# Substitutions in a minibinder against hydroxyisourate hydrolase

A loop leucine, whose hydrophobic side chain and polar backbone offer two kinds of contact, distinguished the site on the target, hydroxyisourate hydrolase from Sporolactobacillus. The binder was a 94-residue miniprotein that faced it with four strands. All structures and changes in binding were computed, and none was checked by experiment.

Target sequence: MGALTTHILDLVNGRPAADVRVDLYEVNDARATFVCSRTTNKDGRMSEPLIHAGKLHSGTYELRFHIGDYFRESVSVKGAHPFLDIIPVRFNVASPLEDYHVPLLVSPYGYQVYRGS

Starting binder sequence: GLSRREMVRLMREILRRVAEILRRRGRRMGPPKLYVKDDYIIASFRVTDENGEVYPFGIFIDKDLNWFLTSRDPYMYFRVYRIVERYVERARRQ

Predicted complex (target, then binder):
Amino acid sequence: MGALTTHILDLVNGRPAADVRVDLYEVNDARATFVCSRTTNKDGRMSEPLIHAGKLHSGTYELRFHIGDYFRESVSVKGAHPFLDIIPVRFNVASPLEDYHVPLLVSPYGYQVYRGS
Amino acid sequence: GLSRREMVRLMREILRRVAEILRRRGRRMGPPKLYVKDDYIIASFRVTDENGEVYPFGIFIDKDLNWFLTSRDPYMYFRVYRIVERYVERARRQ
Repeated sequence: MGALTTHILDLVNGRPAADVRVDLYEVNDARATFVCSRTTNKDGRMSEPLIHAGKLHSGTYELRFHIGDYFRESVSVKGAHPFLDIIPVRFNVASPLEDYHVPLLVSPYGYQVYRGS
Repeated sequence: GLSRREMVRLMREILRRVAEILRRRGRRMGPPKLYVKDDYIIASFRVTDENGEVYPFGIFIDKDLNWFLTSRDPYMYFRVYRIVERYVERARRQ
């Protein structure tokens, strides 16, 4: 209980987004301090939580999804940068004994993030 | 929440209605590709307008009936959105 997880889905290609780098930061006094980096597996998930159960604190966190690298490899583009590069998602943890699942639903031109079950 | 079979049934009902509305508006819907897991389903398809412009669409629905629609088609986005919304709401009432 009290783990932080994510799941990345590519809605245009209709599949999980594999091999996406996700960085996690903890935000204190407007400073972002690096916590960890994980890469999604073939299911668009991580083999380990971003924060393991029992290690989550109340506070502000920021996920950084390196989605530009993903789209560059998934779509043949003549060296151009994709529109989306890094998607930052800053959120609050008020109840650290609860699980926080923060999926990202992405296309080349937009995304949705939400707190899942 | 919904079983895998229930999610597939819901998505197929949605896609059938979407295809009907698109056809009435002079659009052509390409064959949808379904990606099905125990906890979510994605439908991805392409819509060609009367001018030959192609717009990708994606619909996500999970077992708890969270859902999301993606498309850049300015004329059909909200029509498809209302279809998904209506079917998901109907599923919630069961």

In the starting model, target Leu11 lay against binder Ile42, Phe60, Phe68 and Thr70, and its backbone hydrogen-bonded to binder Ser44. Target Leu9 and Leu105 extended this hydrophobic patch. Each round substituted binder residues in the best design so far, called the reference.

## Round 1: His35 and Val83

Histidine in place of Tyr35, with valine in place of Ile83, left predicted affinity about the same. On the first strand, histidine covered target Gly14, Arg15 and Pro16 as tyrosine had, suggesting that a smaller ring sufficed. Helical position 83 made no lasting target contact in either form. Binder Thr70 lost its hydrogen bond to target Ser107, and the starting design remained the reference.

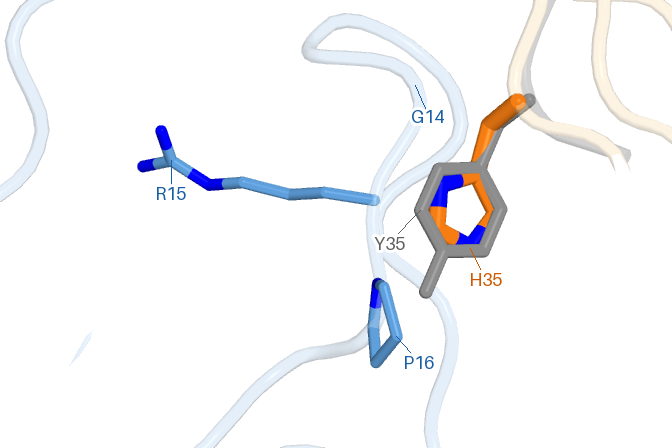
Histidine in place of Tyr35 near target Gly14, Arg15 and Pro16, with the old side chain gray, the new one orange and target residues blue. Here and below, any dashes link polar atoms that lie close in one sampled model; the text counts only contacts that most of the models share.

## Round 2: Leu60 and Leu68

With leucine in place of both Phe60 and Phe68, the design scored far below the reference. The rings, on the third and fourth strands, had both touched target Leu11 and Leu105. Leucine offers less hydrophobic surface, which may have mattered, but the variant could not be placed reliably on the target.

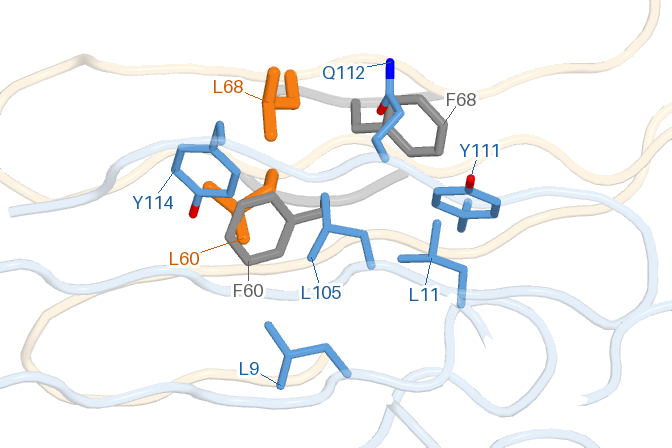
Leucine in place of Phe60 and Phe68, with target Leu9, Leu11, Leu105 and Gln112.

## Round 3: Val56 and Tyr72

Valine in place of Pro56 and tyrosine in place of Arg72 were predicted to diminish binding. Valine kept the third strand's contact with target Val12, while the loop tyrosine still met target Tyr109 and added a hydrogen bond to its backbone. Binder Ser44, however, traded backbone bonds with target Leu11 and Gly14 for one with Val12, possibly an unfavorable exchange.

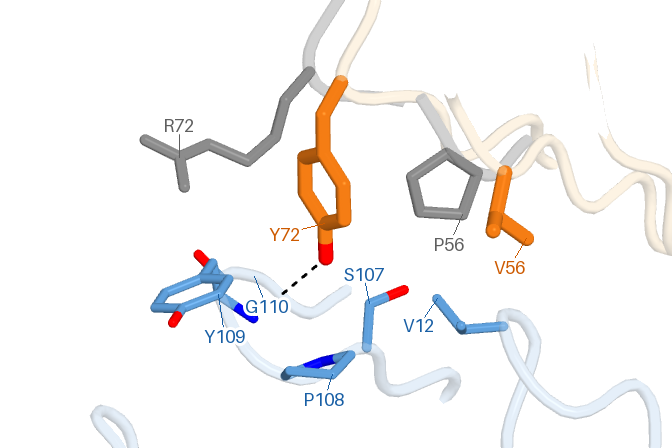
Valine in place of Pro56 and tyrosine in place of Arg72, with target Val12 and Tyr109.

## Round 4: His40 and Leu60

Histidine went in place of Tyr40 and leucine in place of Phe60, and predicted affinity fell sharply. Tyr40, on the second strand, had rested against target His7 and Leu9, sharing the latter with binder Phe60. Shrinking both side chains may have uncovered that leucine, although no dependable model of the complex emerged to show it.

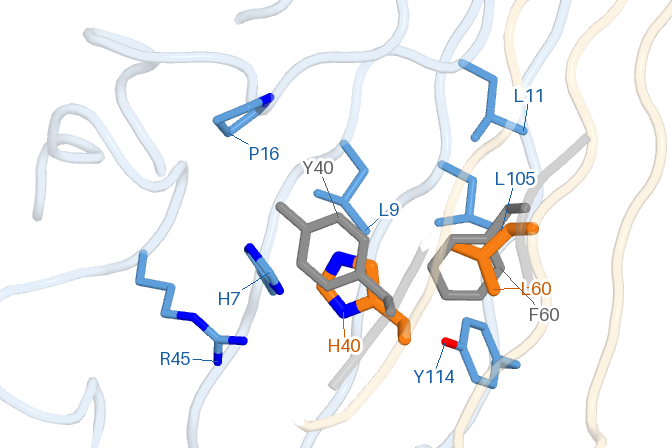
Histidine in place of Tyr40 and leucine in place of Phe60, with target His7, Leu9, Leu11 and Leu105.

## Round 5: Gln56 and Leu60

With glutamine in place of Pro56 and leucine in place of Phe60, the modelled interface deteriorated. Leu60 still reached target Leu9, Leu11 and Leu105, and Gln56 both touched target Val12 and hydrogen-bonded to its backbone. Binder Ser44 switched partners as in round 3, and binder Asn66 left target Tyr114. Both proline replacements thus accompanied the same rearrangement, hinting that the rigid ring helped position the sheet.

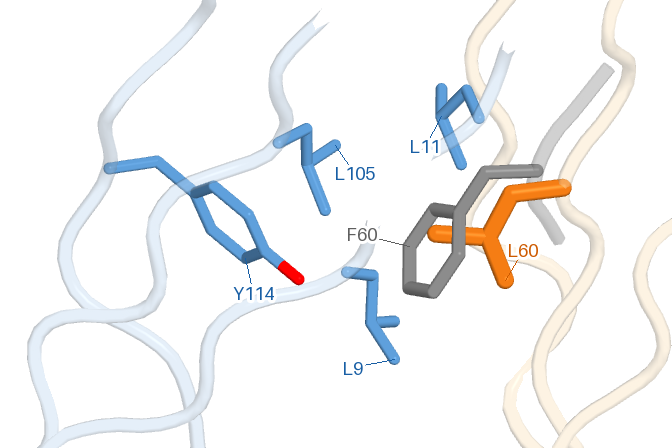
Leucine in place of Phe60, with target Leu9, Leu11, Leu105 and Tyr114.

## Round 6: Phe44 and Lys72

Phenylalanine in place of Ser44, paired with lysine in place of Arg72, scored far below the reference. Phe44 touched target Val12 but gave up serine's hydrogen bonds to the Leu11 and Gly14 backbone, and binder Tyr35 lost contact with target Gly14. Lys72 stayed against target Tyr109. A bulky ring on the second strand plausibly crowded the target loop.

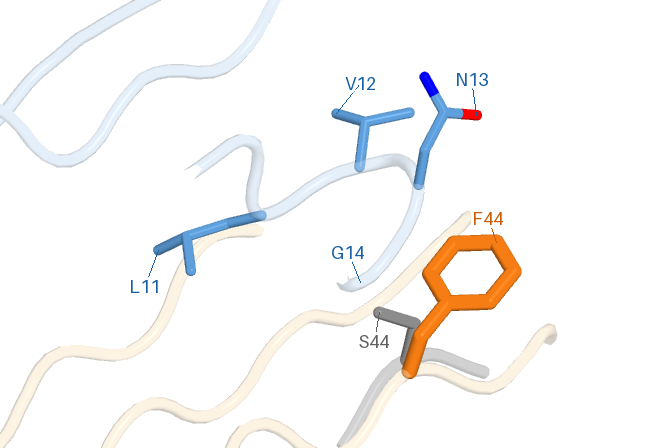
Phenylalanine in place of Ser44, with target Leu11, Val12, Asn13 and Gly14.

## Round 7: Arg20 and Phe69

Arginine in place of Glu20 and phenylalanine in place of Leu69 made little difference to predicted binding. Neither position, on the first helix and fourth strand respectively, engaged the target consistently before or after. The bond from binder Thr70 to target Ser107 again disappeared without evident cost. The pair was not kept.

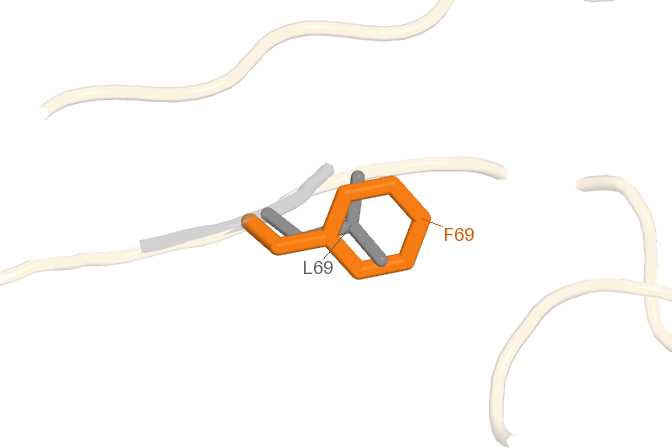
Phenylalanine in place of Leu69, with no target residue near enough to draw.

## Round 8: Ser39 and Phe40

With serine in place of Asp39 and phenylalanine in place of Tyr40, the design scored about level with the reference, which stayed unchanged. Phe40 preserved the contacts with target His7 and Leu9, so the tyrosine hydroxyl appeared dispensable. Loop position 39 lost its salt bridge to target Arg45, and binder Ile42 parted from target Gly14, with no clear net penalty.

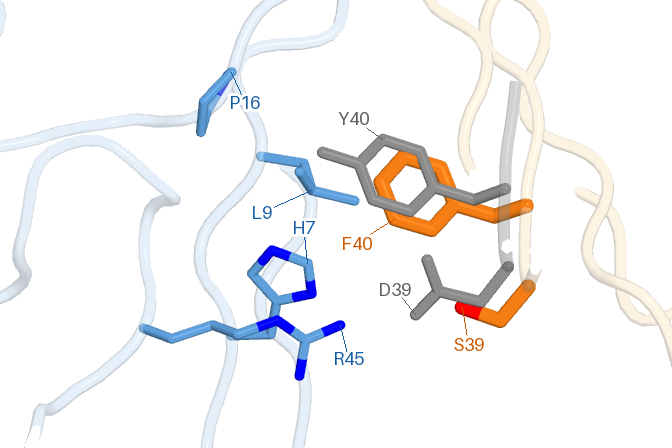
Serine in place of Asp39 and phenylalanine in place of Tyr40, with target His7, Leu9 and Arg45.

## Round 9: Met40 and Ala44

Methionine in place of Tyr40 and alanine in place of Ser44 were predicted to boost binding. Methionine retained target His7 and Leu9, whereas alanine gave up serine's hydrogen bonds and only grazed target Leu11 through Gly14. Binder Tyr35 gained contact with target Leu9, and binder Lys37 formed a salt bridge with target Asp43. Binder Ile42 and Thr70 lost target Gly14 and Ser107, respectively.

A flexible hydrophobic chain and a small methyl group may have let the sheet settle more favorably, though their contributions could not be separated. This design became the reference.

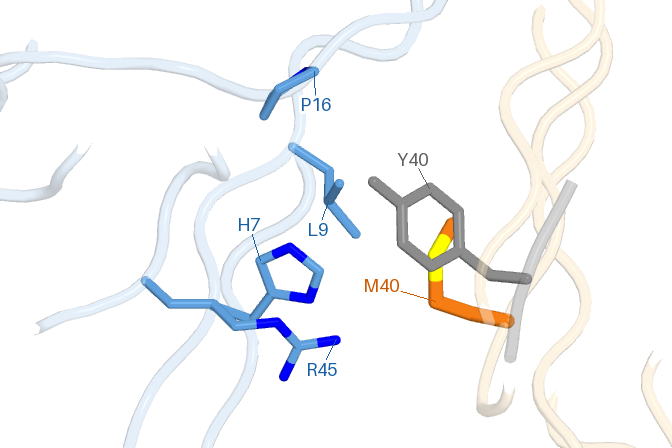
Methionine in place of Tyr40, with target His7, Leu9, Pro16 and Arg45.

## Round 10: His35 and Asn57

When histidine stood in place of Tyr35 and asparagine in place of Phe57, the modelled interface deteriorated severely. Position 35 kept target Pro16 but lost Leu9 and Arg15, while position 57, on the third strand, merely brushed target Leu11 in either form. Since histidine had been tolerated in round 1, suspicion fell on the polar asparagine, which may have weakened the binder's own hydrophobic packing.

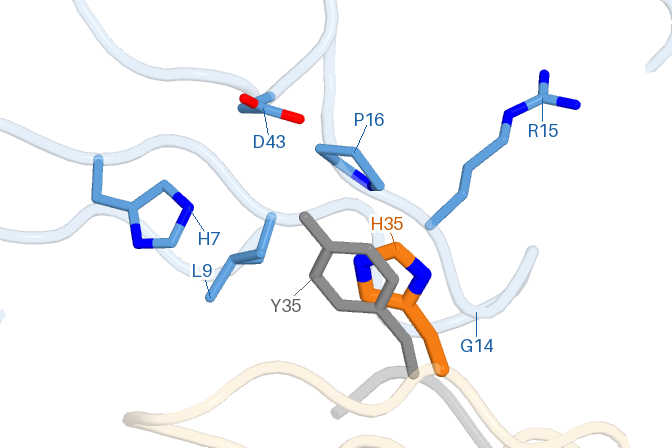
Histidine in place of Tyr35, with target Leu9, Arg15 and Pro16.

## Round 11: His35 and Ser37

With histidine in place of Tyr35 and serine in place of Lys37, predicted affinity rose. His35 lay against target Arg15 and Pro16 but no longer reached Leu9. Further along the first strand, position 37 exchanged a salt bridge to target Asp43 for a hydrogen bond to target Arg45, and binder Ile42 regained target Gly14. A short, neutral hydroxyl side chain may have suited the arginine's surroundings better than a positive lysine, although serine was never tested alone. Both substitutions were carried into the new reference.

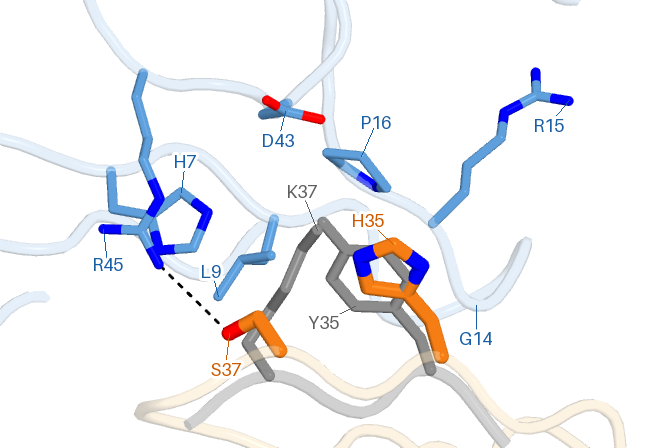
Histidine in place of Tyr35 and serine in place of Lys37, with target Arg15, Pro16, Asp43 and Arg45.

## Round 12: Val35 and Gln68

Valine in place of His35 and glutamine in place of Phe68 were predicted to diminish binding greatly. Valine touched target Gly14 instead of Arg15 and Pro16. Glutamine kept target Leu105 and Gln112, hydrogen-bonding to the latter, but lost Tyr114, which Phe68 reached in this reference. Binder Ser37 and Ile42 also lost target Arg45 and Gly14, respectively. The new polar bond apparently could not replace the packing of flat rings.

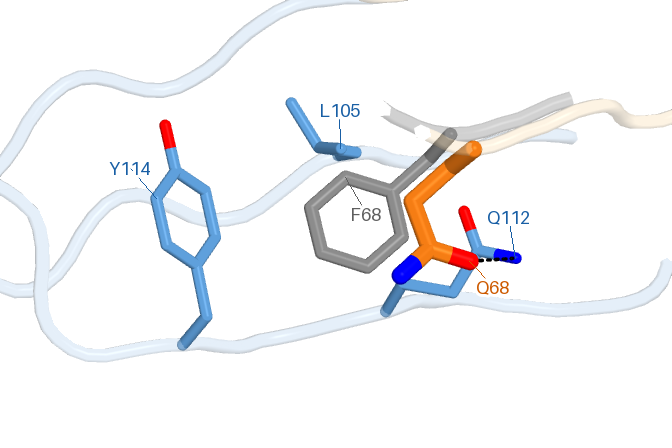
Glutamine in place of Phe68, with target Leu105, Gln112 and Tyr114.

## Round 13: Ala58 and Leu72

Alanine in place of Gly58, together with leucine in place of Arg72, scored far below the reference. On the third strand, alanine pressed against target Leu11, which glycine had scarcely met, while Leu72 lost arginine's contact with target Tyr109. Binder Lys33, Ser37 and Pro56 lost their respective links to target Asn13, Arg45 and Val12. The added methyl may have propped the sheet away, but the loop substitution could also have been responsible.

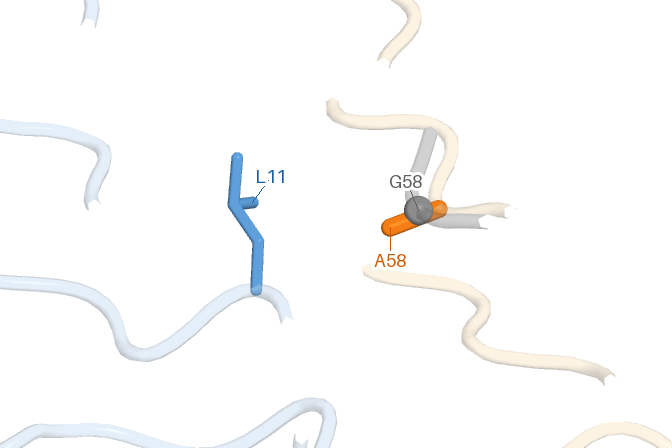
Alanine in place of Gly58, with target Leu11.

## Round 14: Asp66 and Gln68

With aspartate in place of Asn66 and glutamine in place of Phe68, predicted affinity fell steeply. Both original fourth-strand residues had leaned on target Tyr114. Asp66 only skimmed it, and Gln68 lost it despite again bonding to target Gln112. Binder Asp62 lost its hydrogen bond to that tyrosine, while binder Ser37 and Phe60 lost target Arg45 and Leu11, respectively. Greater polarity seemed a poor match for this partly hydrophobic surface.

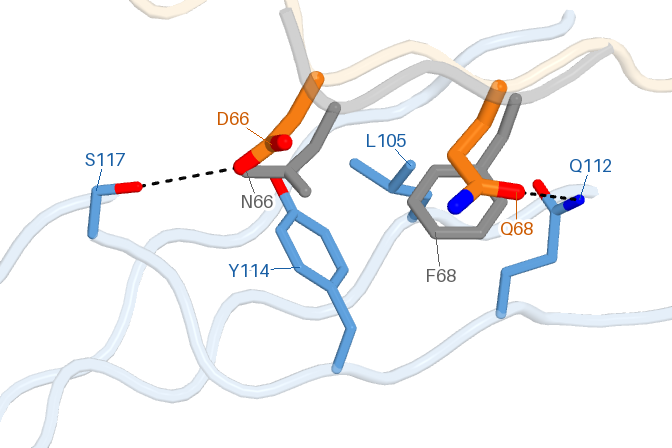
Aspartate in place of Asn66 and glutamine in place of Phe68, with target Leu105, Gln112, Tyr114 and Ser117.

## Round 15: Arg33 and Val68

Arginine was put in place of Lys33 and valine in place of Phe68, and the modelled interface deteriorated markedly. On the first strand, arginine behaved like lysine, bonding to the backbone of target Asn13 while sitting near the similarly charged target Arg15. Valine kept target Leu105 and Gln112 but fell short of Tyr114, suggesting that position 68 needed reach as well as hydrophobicity.

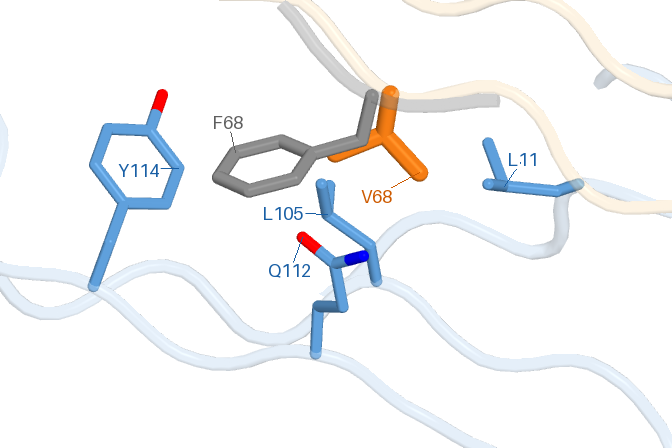
Valine in place of Phe68, with target Leu11, Leu105, Gln112 and Tyr114.

## Round 16: Tyr44 and Leu63

Tyrosine in place of Ala44 and leucine in place of Lys63 scored far below the reference. Alanine had lightly touched target Leu11 through Gly14, and the loop lysine had just reached target Ser117. No trustworthy bound arrangement was obtained, but crowding at position 44 would agree with round 6.

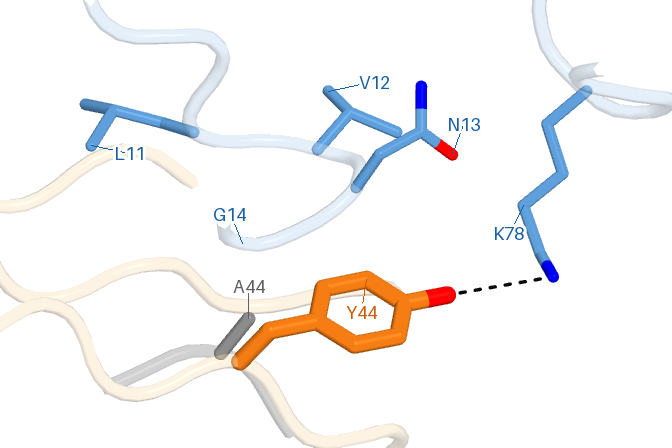
Tyrosine in place of Ala44, with target Leu11, Val12, Asn13 and Gly14.

## The resulting design

The best design came from round 11, carried His35, Ser37, Met40 and Ala44, and scored far above the start, with a confidently predicted interface.

Final binder sequence: GLSRREMVRLMREILRRVAEILRRRGRRMGPPKLHVSDDMIIAAFRVTDENGEVYPFGIFIDKDLNWFLTSRDPYMYFRVYRIVERYVERARRQ

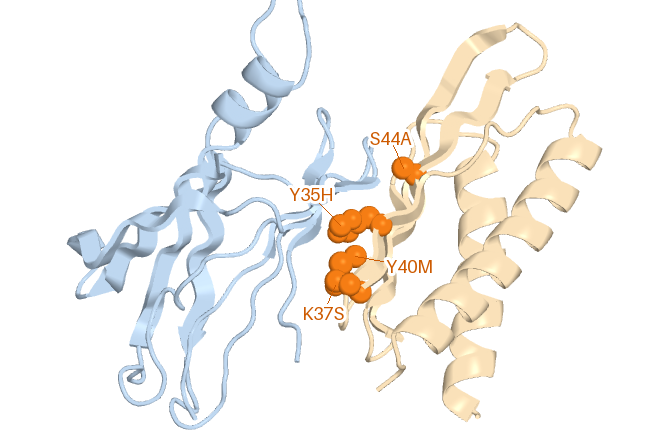
The whole final complex, with the target pale blue, the binder pale orange and side chains that differ from the start as orange spheres.

## What the predictions favored

Because substitutions came in pairs, preferences at single positions remained inferences. The predictions favored a hydrophobic center of binder Ile42, Phe60 and Phe68 over target Leu9, Leu11, Leu105 and Tyr114. Facing the target loop, they favored small residues at binder positions 44 and 58 (alanine and glycine in the best design) and proline at 56.

Around this center, the preferred binder had a hydrophobic side chain such as methionine at 40 against target His7 and Leu9, a ring at 35 over target Arg15 and Pro16, and serine at 37 bonded to target Arg45. It also retained Asn66 and Arg72 beside target Tyr114 and Tyr109, respectively.

The changes to avoid were smaller or polar residues at binder positions 60 and 68, aromatic bulk at 44, and probably a polar replacement for Phe57. New hydrogen bonds did not rescue predicted affinity when central packing was lost.